Variants of an antibody Fv against a FAS1 domain-containing protein

The target is a FAS1 domain-containing protein, or one domain of it. Its site consists of helices and short loops, with hydrophobic side chains set among polar and charged ones.

Target sequence: MADIVDTAVNAGSFSTLVAAVKAAGLVDTLKGTGPFTVFAPTDEAFAKLPKGTVDALLQDIPKLKKILTYHVVSGKVMAADVVKLKSAKTVEGEDVKIDASNGVKINNATVTTPDVAADNGVIHIIDTVLIPA

Starting Fv: VH: QVQLVQSGAEVKKPGASVKVSCKASGYTFTGYEINWVRQATGQGLEWMGWINPLTGVTGYAQKFQGRVTMTRNTSISTAYMELSSLRSEDTAVYYCARPHLPGSIIGFAYWGQGTTVTVSS VL: QSVLTQPPSVSAAPGQKVTISCSGSSSNIARYLVSWYQQLPGTAPKLLIYDNNKRPSGIPDRFSGSKSGTSATLGITGLQTGDEADYYCGTFDSDKSYAVVFGGGTKLTVL

Computed backbone of the complex, before any changes:
């Protein structure tokens, strides 16, 4: 079983996320002991952002770090526990809202594949990039 | 009938640039990364980088960082690799390759025919 | 010198079995999926094995892949003269800034 970064690499469809994590200097952080819960947007999720947004973020590392750490919650929060929460505090510092009434939504993102296991945490795959306020 | 068709052979002088094209057909172009791999005569395979054609995001091997630019034009299903400041050591066959599975960056199931780039004075 | 180490050459007679090793480390083979390629002279590489041990459509089951710890192995049974080629392993490496890496290649001679 691999850490969160390795798991995203092996799963495919996360090449944009992996590149962003690398550019932001967050690889070592996410390979750390954890545990971490990561809401991982797919490449399709990134493609929903306005044209040029990903390029702009890669040239604004402080903002990129803010967005990426907004996808991370400290602790290992499995889907069964996520659905009991109305919000979760991210590593970025702002909360995400959780709506489990019809599937699971994190803010406006839908969890498409929950509970992807990693050595140092868990990944929940989402269809939309989370943007802090 | 996935097909990757590359542009023709190039002869360049040291210090010039080369841009190789890779036209894809038979699949949804934006669904799979395009990787670039080169091979000097009698040598092994050397990965240069990839581009995600959906998002335009690239990842380059450290050796080529600063000299390589990978782009794509999704309207014509074509990826490009440009290598600048050419040296004689850049003489090689350059391949584009696509993974077997969507979003994978390894397991290259489809390869272009190769483009020979010769760098000589 | 390749990150992934393969023997430079192997040989065996037609009908025999051969294995080709690919030695790596905790930063590559131990963590990431391994692929194998066959390259006939003058041609582009051809994918033989992906995801450690899976064959694409059209690859006969006499080709097999396995992985244990930091090593991967390509097995070829029922050797044919048409199997004479260069063989490469490939995987992802985190210590090379998240790059794809290949072994140095193994020349298979069928005697």
């Amino acid at each position: 079983m691999a850490d969160i970064v390795d798991t995203a690499v092996n799963a495919g469809s996360f090449s944009t996320l992996v590149a962003a994590v690398k550019a932001a200097g967050l690889v070592d952080t996410l390979k750390g002991t954890g545990p971490f819960t990561v809401f991982a947007p797919t490449d399709e999720a990134f493609a929903k952002l306005p044209k040029g947004t990903v390029d702009a973020l890669l040239q604004d590392i402080p903002k990129l770090k803010k967005i990426l750490t907004y996808h991370v919650v400290s602790g290992k929060v499995m889907a069964a526990d996520v659905v009991k929460l109305k919000s979760a505090k991210t590593v970025e510092g702002e909360d995400v809202k959780i709506d489990a009434s019809n599937g699971v939504k994190i803010n406006n993102a839908t969890v498409t594949t929950p509970d992807v296991a990693a050595d140092n945490g868990v990944i929940h795959i989402i269809d939309t990039v989370l943007i802090p306020a | 009938q996935v097909q990757l068709v590359q542009s023709g052979a190039e002869v360049k002088k040291p210090g010039a640039s080369v841009k190789v094209s890779c036209k894809a057909s038979g699949y949804t172009f934006t669904g799979y990364e395009i990787n670039w791999v080169r091979q000097a005569t009698g040598q092994g395979l050397e990965w240069m980088g990839w581009i995600n054609p959906l998002t335009g995001v690239t990842g380059y091997a450290q050796k080529f960082q600063g000299r390589v630019t990978m782009t794509r034009n999704t309207s014509i299903s074509t990826a490009y690799m440009e290598l600048s400041s050419l040296r004689s050591e850049d003489t090689a066959v350059y391949y584009c390759a696509r993974p077997h599975l969507p979003g994978s960056i390894i397991g290259f199931a489809y390869w272009g025919q190769g483009t020979t780039v010769t760098v000589s004075s | 010198q390749s990150v992934l180490t393969q023997p430079p050459s192997v040989s065996a007679a037609p009908g025999q079995k051969v294995t080709i090793s690919c030695s790596g480390s905790s930063s590559n083979i131990a963590r990431y999926l391994v692929s194998w390629y066959q390259q006939l002279p003058g041609t582009a590489p051809k994918l033989l094995i992906y995801d450690n041990n899976k064959r694409p459509s059209g690859i006969p089951d006499r080709f097999s892949g396995s992985k244990s710890g930091t090593s991967a192995t390509l097995g070829i049974t029922g050797l044919q003269t048409g199997d004479e080629a260069d063989y490469y392993c490939g995987t992802f490496d985190s210590d090379k800034s998240y790059a794809v890496v290949f072994g140095g290649g193994t020349k298979l001679t069928v005697l």

All structures and binding outcomes here are computed predictions, not assay results. Numbering is sequential along each chain and follows no antibody scheme. Binder residues are marked heavy or light, and unmarked residues are the target's. Each mutant is built on and compared with the template, the best design so far.

Heavy E33→N replaces a CDR-H1 glutamate that rests against S15 and hydrogen-bonds to it, close to the acidic D43. Were the binder to take on this swap, the predicted result would be an improvement in binding. The asparagine only grazes S15 in this model, so the gain probably comes from relieving repulsion with D43. The mutant becomes the template.

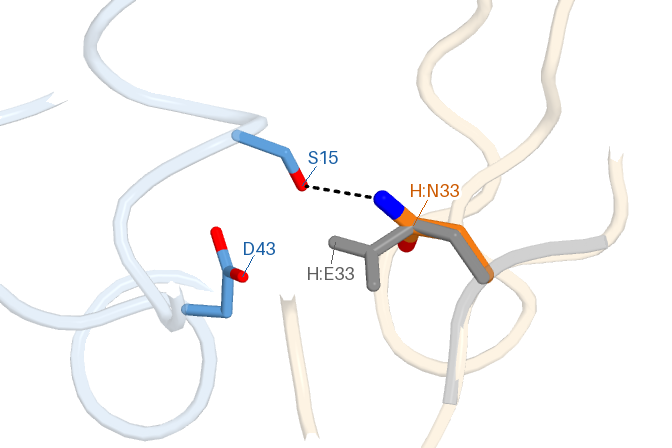
Heavy E33→N beside S15 and D43, with the old side chain gray, the new one orange and target residues blue. In every panel, a dashed line is a polar contact in that particular model; the text counts only contacts that most of the models share.

Light Y98→L exchanges a CDR-L3 tyrosine that lies against V5, V9 and V27 and hydrogen-bonds to K31. This variant is predicted to be a weaker binder than the template and is dropped. No reliable pose emerges, suggesting that in this background leucine cannot make up for the tyrosine's contacts.

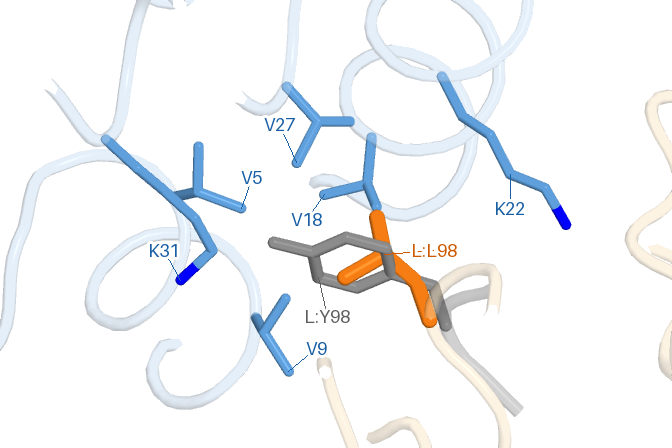
Light Y98→L among V5, V9, V18, K22, V27 and K31.

Heavy S104→R alters a CDR-H3 serine that only brushes G12 and S13. The mutant outperforms the template in predicted binding and replaces it. Arginine hydrogen-bonds to the backbone of N10 and A11, which the shorter serine presumably cannot reach.

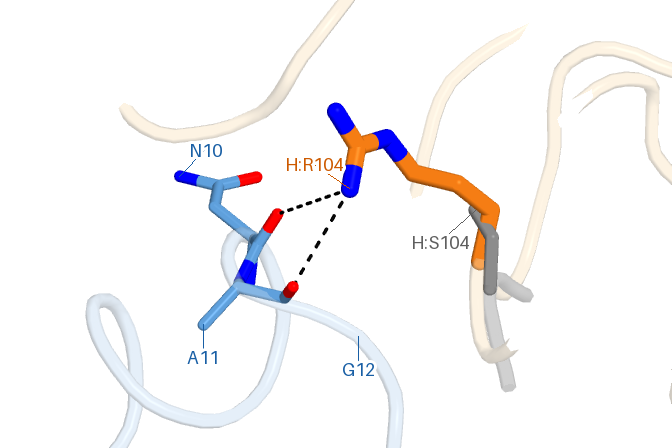
Heavy S104→R near N10, A11 and G12.

Light S97→I changes a CDR-L3 serine that forms a backbone hydrogen bond with K22. Once the swap is made, the binder is predicted to hold the target more loosely, so serine stays. Isoleucine keeps the bond and also leans on K22, leaving the loss unexplained by the contacts.

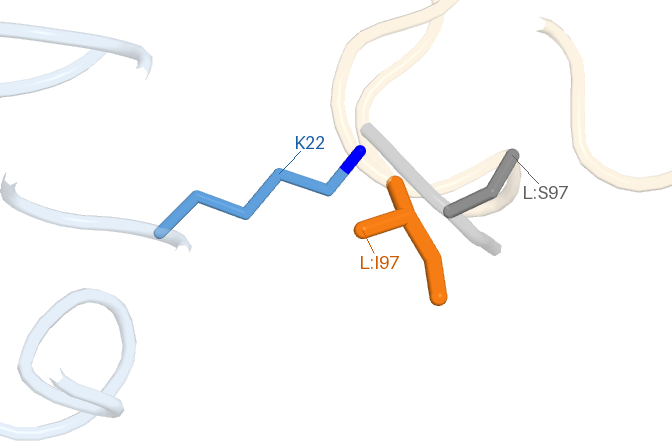
Light S97→I beside K22.

Heavy N33→S + light Y32→R alters both chains. In the current template, heavy N33 hydrogen-bonds to S15, while light Y32 of CDR-L1 hydrogen-bonds to D6 and covers D6 and V9. The binder bearing both swaps is predicted to stick far worse than the template and is discarded. It has no dependable pose; losing the aromatic packing may matter, but neither swap is tested alone.

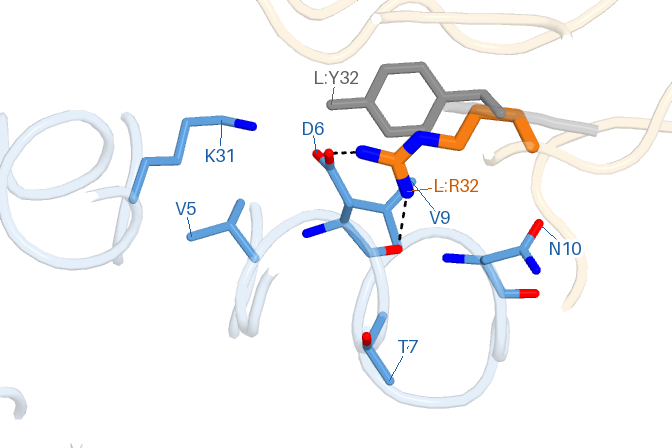
Light Y32→R near D6, V9, N10 and K31.

Heavy R104→P replaces the arginine bonded to the backbone of N10 and A11. In the computed evaluation, this swap hurts binding severely, and arginine is retained. The pose is uncertain. Proline cannot donate hydrogen bonds and may distort CDR-H3, where neighboring heavy G103 pairs with the backbone of S13.

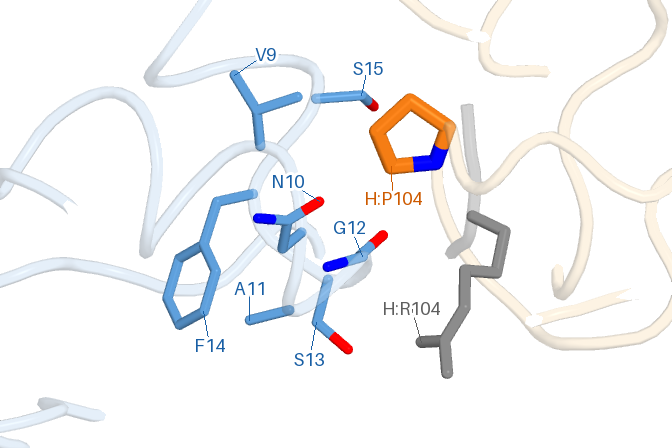
Heavy R104→P alongside target residues V9 through S15.

Heavy L54→F exchanges a CDR-H2 leucine nestled against D43, E44 and A47. Were the binder to take it on, the expected result would be a large loss of binding, so leucine remains. The mutant cannot be placed confidently, perhaps because the ring is too bulky for this helix surface.

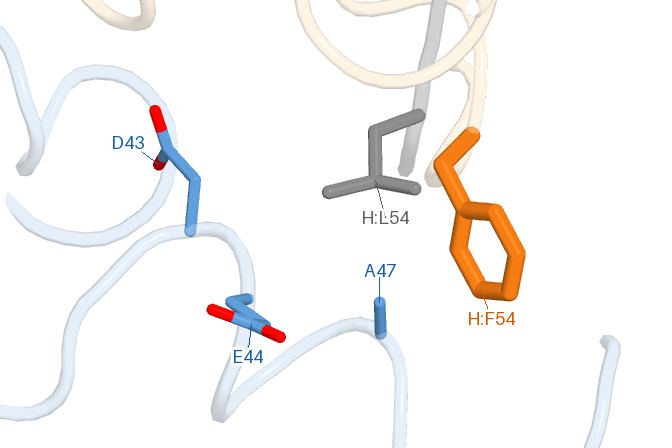
Heavy L54→F facing D43, E44 and A47.

Heavy N33→P removes the asparagine that hydrogen-bonds to S15. This variant is modelled as a far weaker binder than the template and is set aside. No clear pose is found. Proline offers no polar side chain and probably also strains the local backbone.

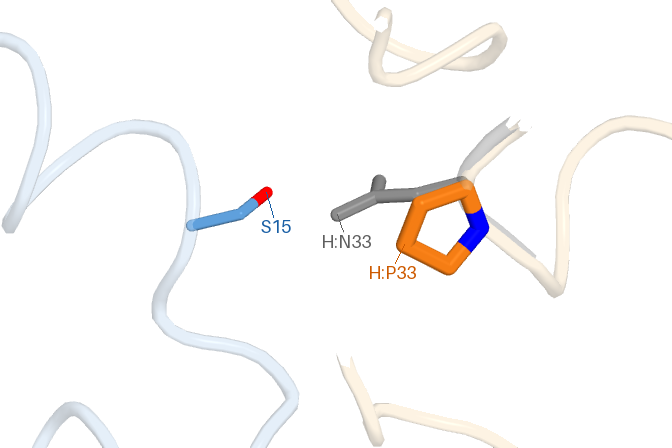
Heavy N33→P next to S15.

Heavy L54→D again replaces the leucine touching D43, E44 and A47. The mutant falls far below the template in predicted binding and is not kept. Its pose is unresolved, but aspartate plausibly sacrifices leucine's fit while bringing negative charge to two acidic residues.

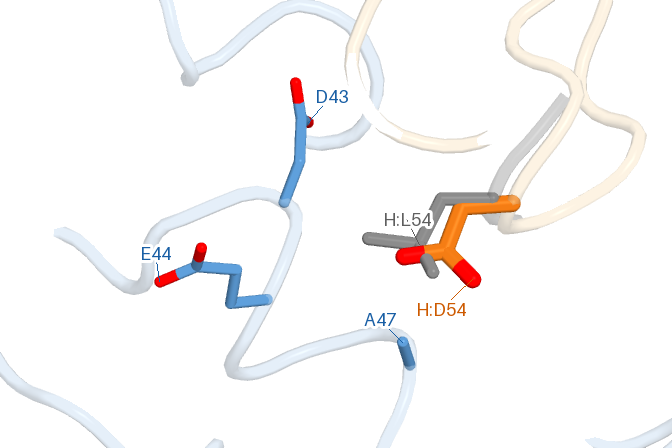
Heavy L54→D with D43, E44 and A47.

Heavy V57→N changes a CDR-H2 valine in contact with T16 and L58. With this swap in place, the binder is expected to bind much more loosely, and valine is kept. There is no trustworthy pose; a polar amide probably suits this largely nonpolar contact poorly.

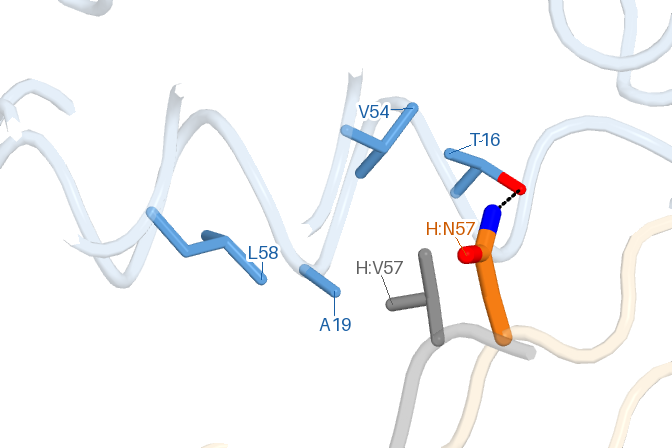
Heavy V57→N near T16, A19, V54 and L58.

Light S94→E replaces a CDR-L3 serine with no persistent target contact. The binder bearing it is predicted to stick far worse than the template, which stands. No reliable pose results, and lost contacts cannot explain the drop. The larger, charged side chain might disturb the loop or repel D6.

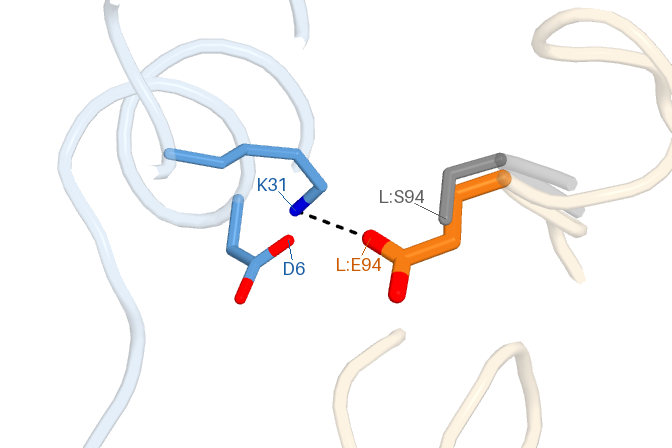
Light S94→E with D6 and K31.

Heavy N33→H + light K96→D changes the asparagine bonded to S15 and a CDR-L3 lysine that has no stable target contact. Evaluated together, the swaps help predicted binding, and both enter the template. Histidine hydrogen-bonds to S15 and presses against it, while the aspartate makes no lasting contact. Elsewhere, light Y98 regains contact with V9 and bonds to K31, heavy N52 loses a bond to T16, and heavy I105 leaves V9. Fuller contact with S15 may contribute, but the credit cannot be divided.

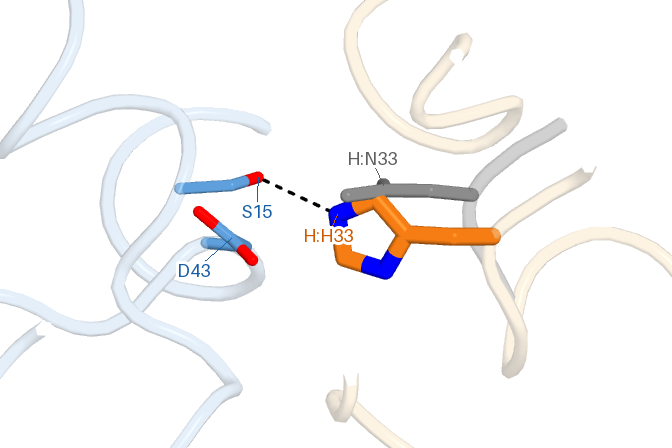
Heavy N33→H beside S15 and D43.

Heavy N52→Q lengthens a CDR-H2 side chain that hydrogen-bonds to both S15 and D43. Were the binder to adopt it, the predicted result would be a loss of binding, so asparagine stays. Glutamine merely skims both partners, and packing is lost between heavy L54 and D43 and between heavy T55 and T16. The extra methylene seems to push the loop out of register.

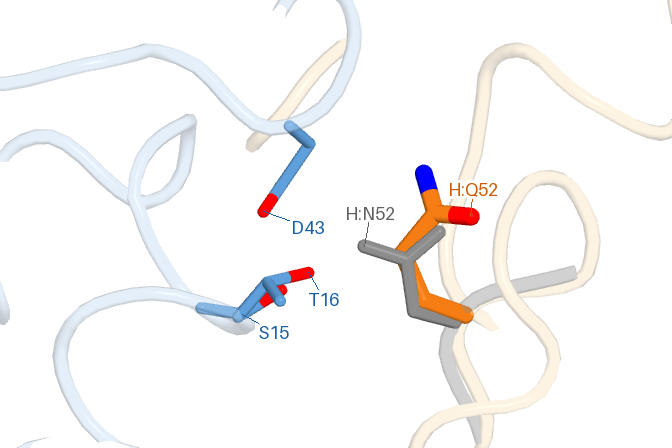
Heavy N52→Q among S15, T16 and D43.

Light Y98→S replaces the tyrosine, which now touches V5 and V9 and bonds to K31. This variant is computed to be a far weaker binder than the template and is rejected. It lacks a convincing pose, and serine is probably too small and polar to cover the valines.

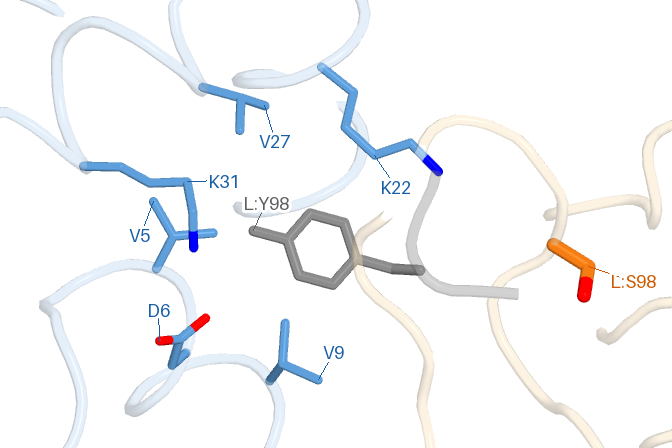
Light Y98→S, laid onto the template's pose, near V5, V9, V27 and K31.

Light S97→R exchanges the serine that has a backbone hydrogen bond with K22. The mutant roughly matches the template in predicted binding and is not carried forward. Arginine preserves the bond and adds nothing, consistent with a contact that needs no particular side chain.

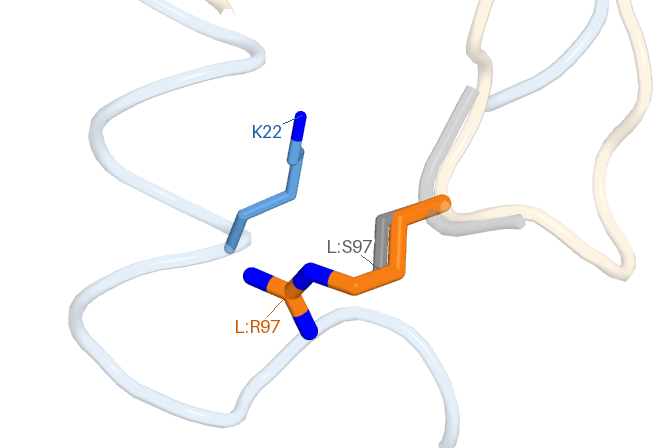
Light S97→R next to K22.

Light Y98→L is made on the current template, where the tyrosine contacts V5, V9 and K31. Once it is introduced, the binder is predicted to bind more tightly, and the swap is kept. Leucine settles against V9 and K22, and heavy T55 gains contact with D43. The same swap lost ground before heavy R104, heavy H33 and light D96 were present, so its value appears to depend on the surrounding sequence.

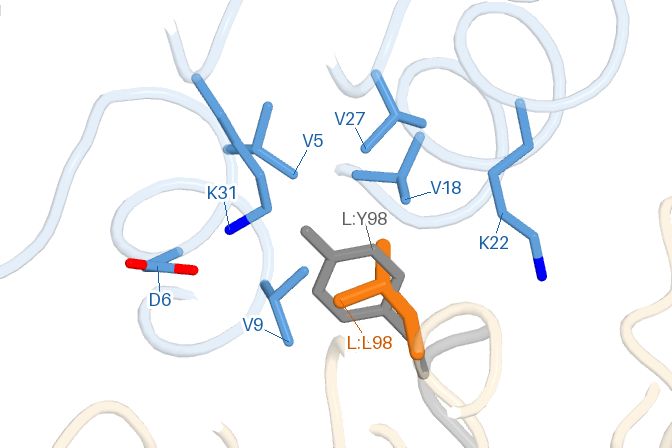
Light Y98→L with V5, V9, V18, K22, V27 and K31.

Light S97→V replaces the serine, still linked to K22 by a backbone hydrogen bond. The binder bearing it is predicted to stick better than the template and takes its place. Valine keeps the bond and touches V27, while light L98 reaches V18 and A19 and light D96 forms a salt bridge with K22. The loop seems to seat more closely. Hydrophobicity alone is an unlikely explanation, since isoleucine fared worse on an earlier template; valine's smaller size or its new neighbors may matter.

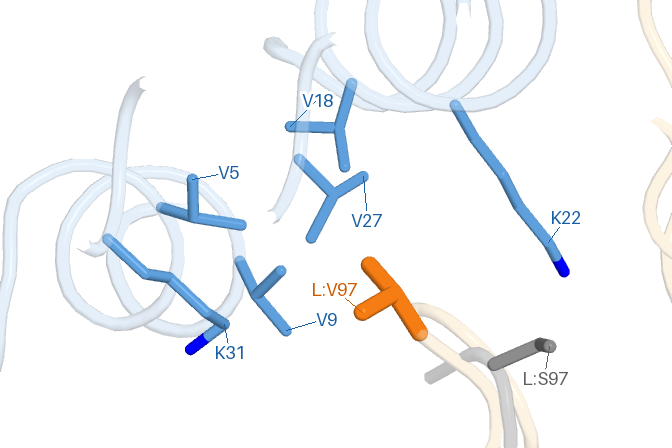
Light S97→V near V9, V18, K22 and V27.

The best design of the series carries heavy E33→H + heavy S104→R + light K96→D + light S97→V + light Y98→L. It is predicted to bind far better than the starting Fv, and its interface is modelled with confidence.

Final Fv: VH: QVQLVQSGAEVKKPGASVKVSCKASGYTFTGYHINWVRQATGQGLEWMGWINPLTGVTGYAQKFQGRVTMTRNTSISTAYMELSSLRSEDTAVYYCARPHLPGRIIGFAYWGQGTTVTVSS VL: QSVLTQPPSVSAAPGQKVTISCSGSSSNIARYLVSWYQQLPGTAPKLLIYDNNKRPSGIPDRFSGSKSGTSATLGITGLQTGDEADYYCGTFDSDDVLAVVFGGGTKLTVL

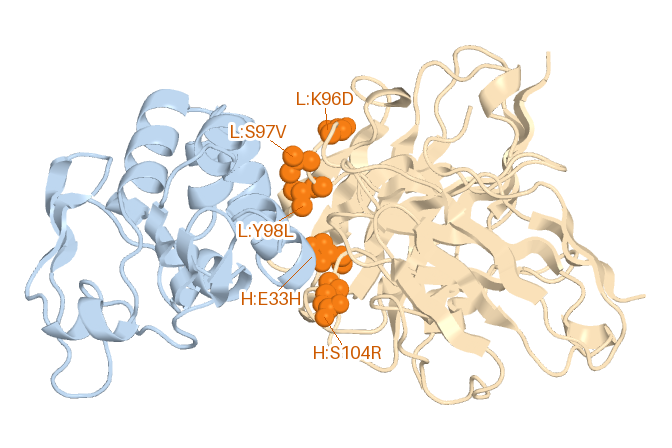
The final complex, with the target pale blue, the binder pale orange and side chains that differ from the start as orange spheres.

On the heavy chain, the predictions favor uncharged hydrogen-bonding side chains around S15 and D43: histidine or asparagine at heavy 33, and asparagine at heavy 52. Beside them belong modest aliphatic groups, with heavy L54 against D43, E44 and A47, and heavy V57 against T16. Heavy W50, T55 and G103 also hold S15, T16 and S13, respectively, though none is varied. Arginine is preferred at heavy 104, although its bonds to the target backbone are not seen in the final model.

On the light chain, the favored design has light R31 paired with D3 and D6, and the aromatic light Y32 and light F92 over V9. Compact hydrophobic residues at light 97 and 98 cover V9, V18, A19 and V27, with an acid at light 96 meeting K22. These three are best treated as a set, since their effects appear to depend on context. The predictions disfavor acids at heavy 33, heavy 54 and light 94, proline at heavy 33 or 104, larger side chains at heavy 52 or 54, and small polar replacements at heavy 57 or light 98.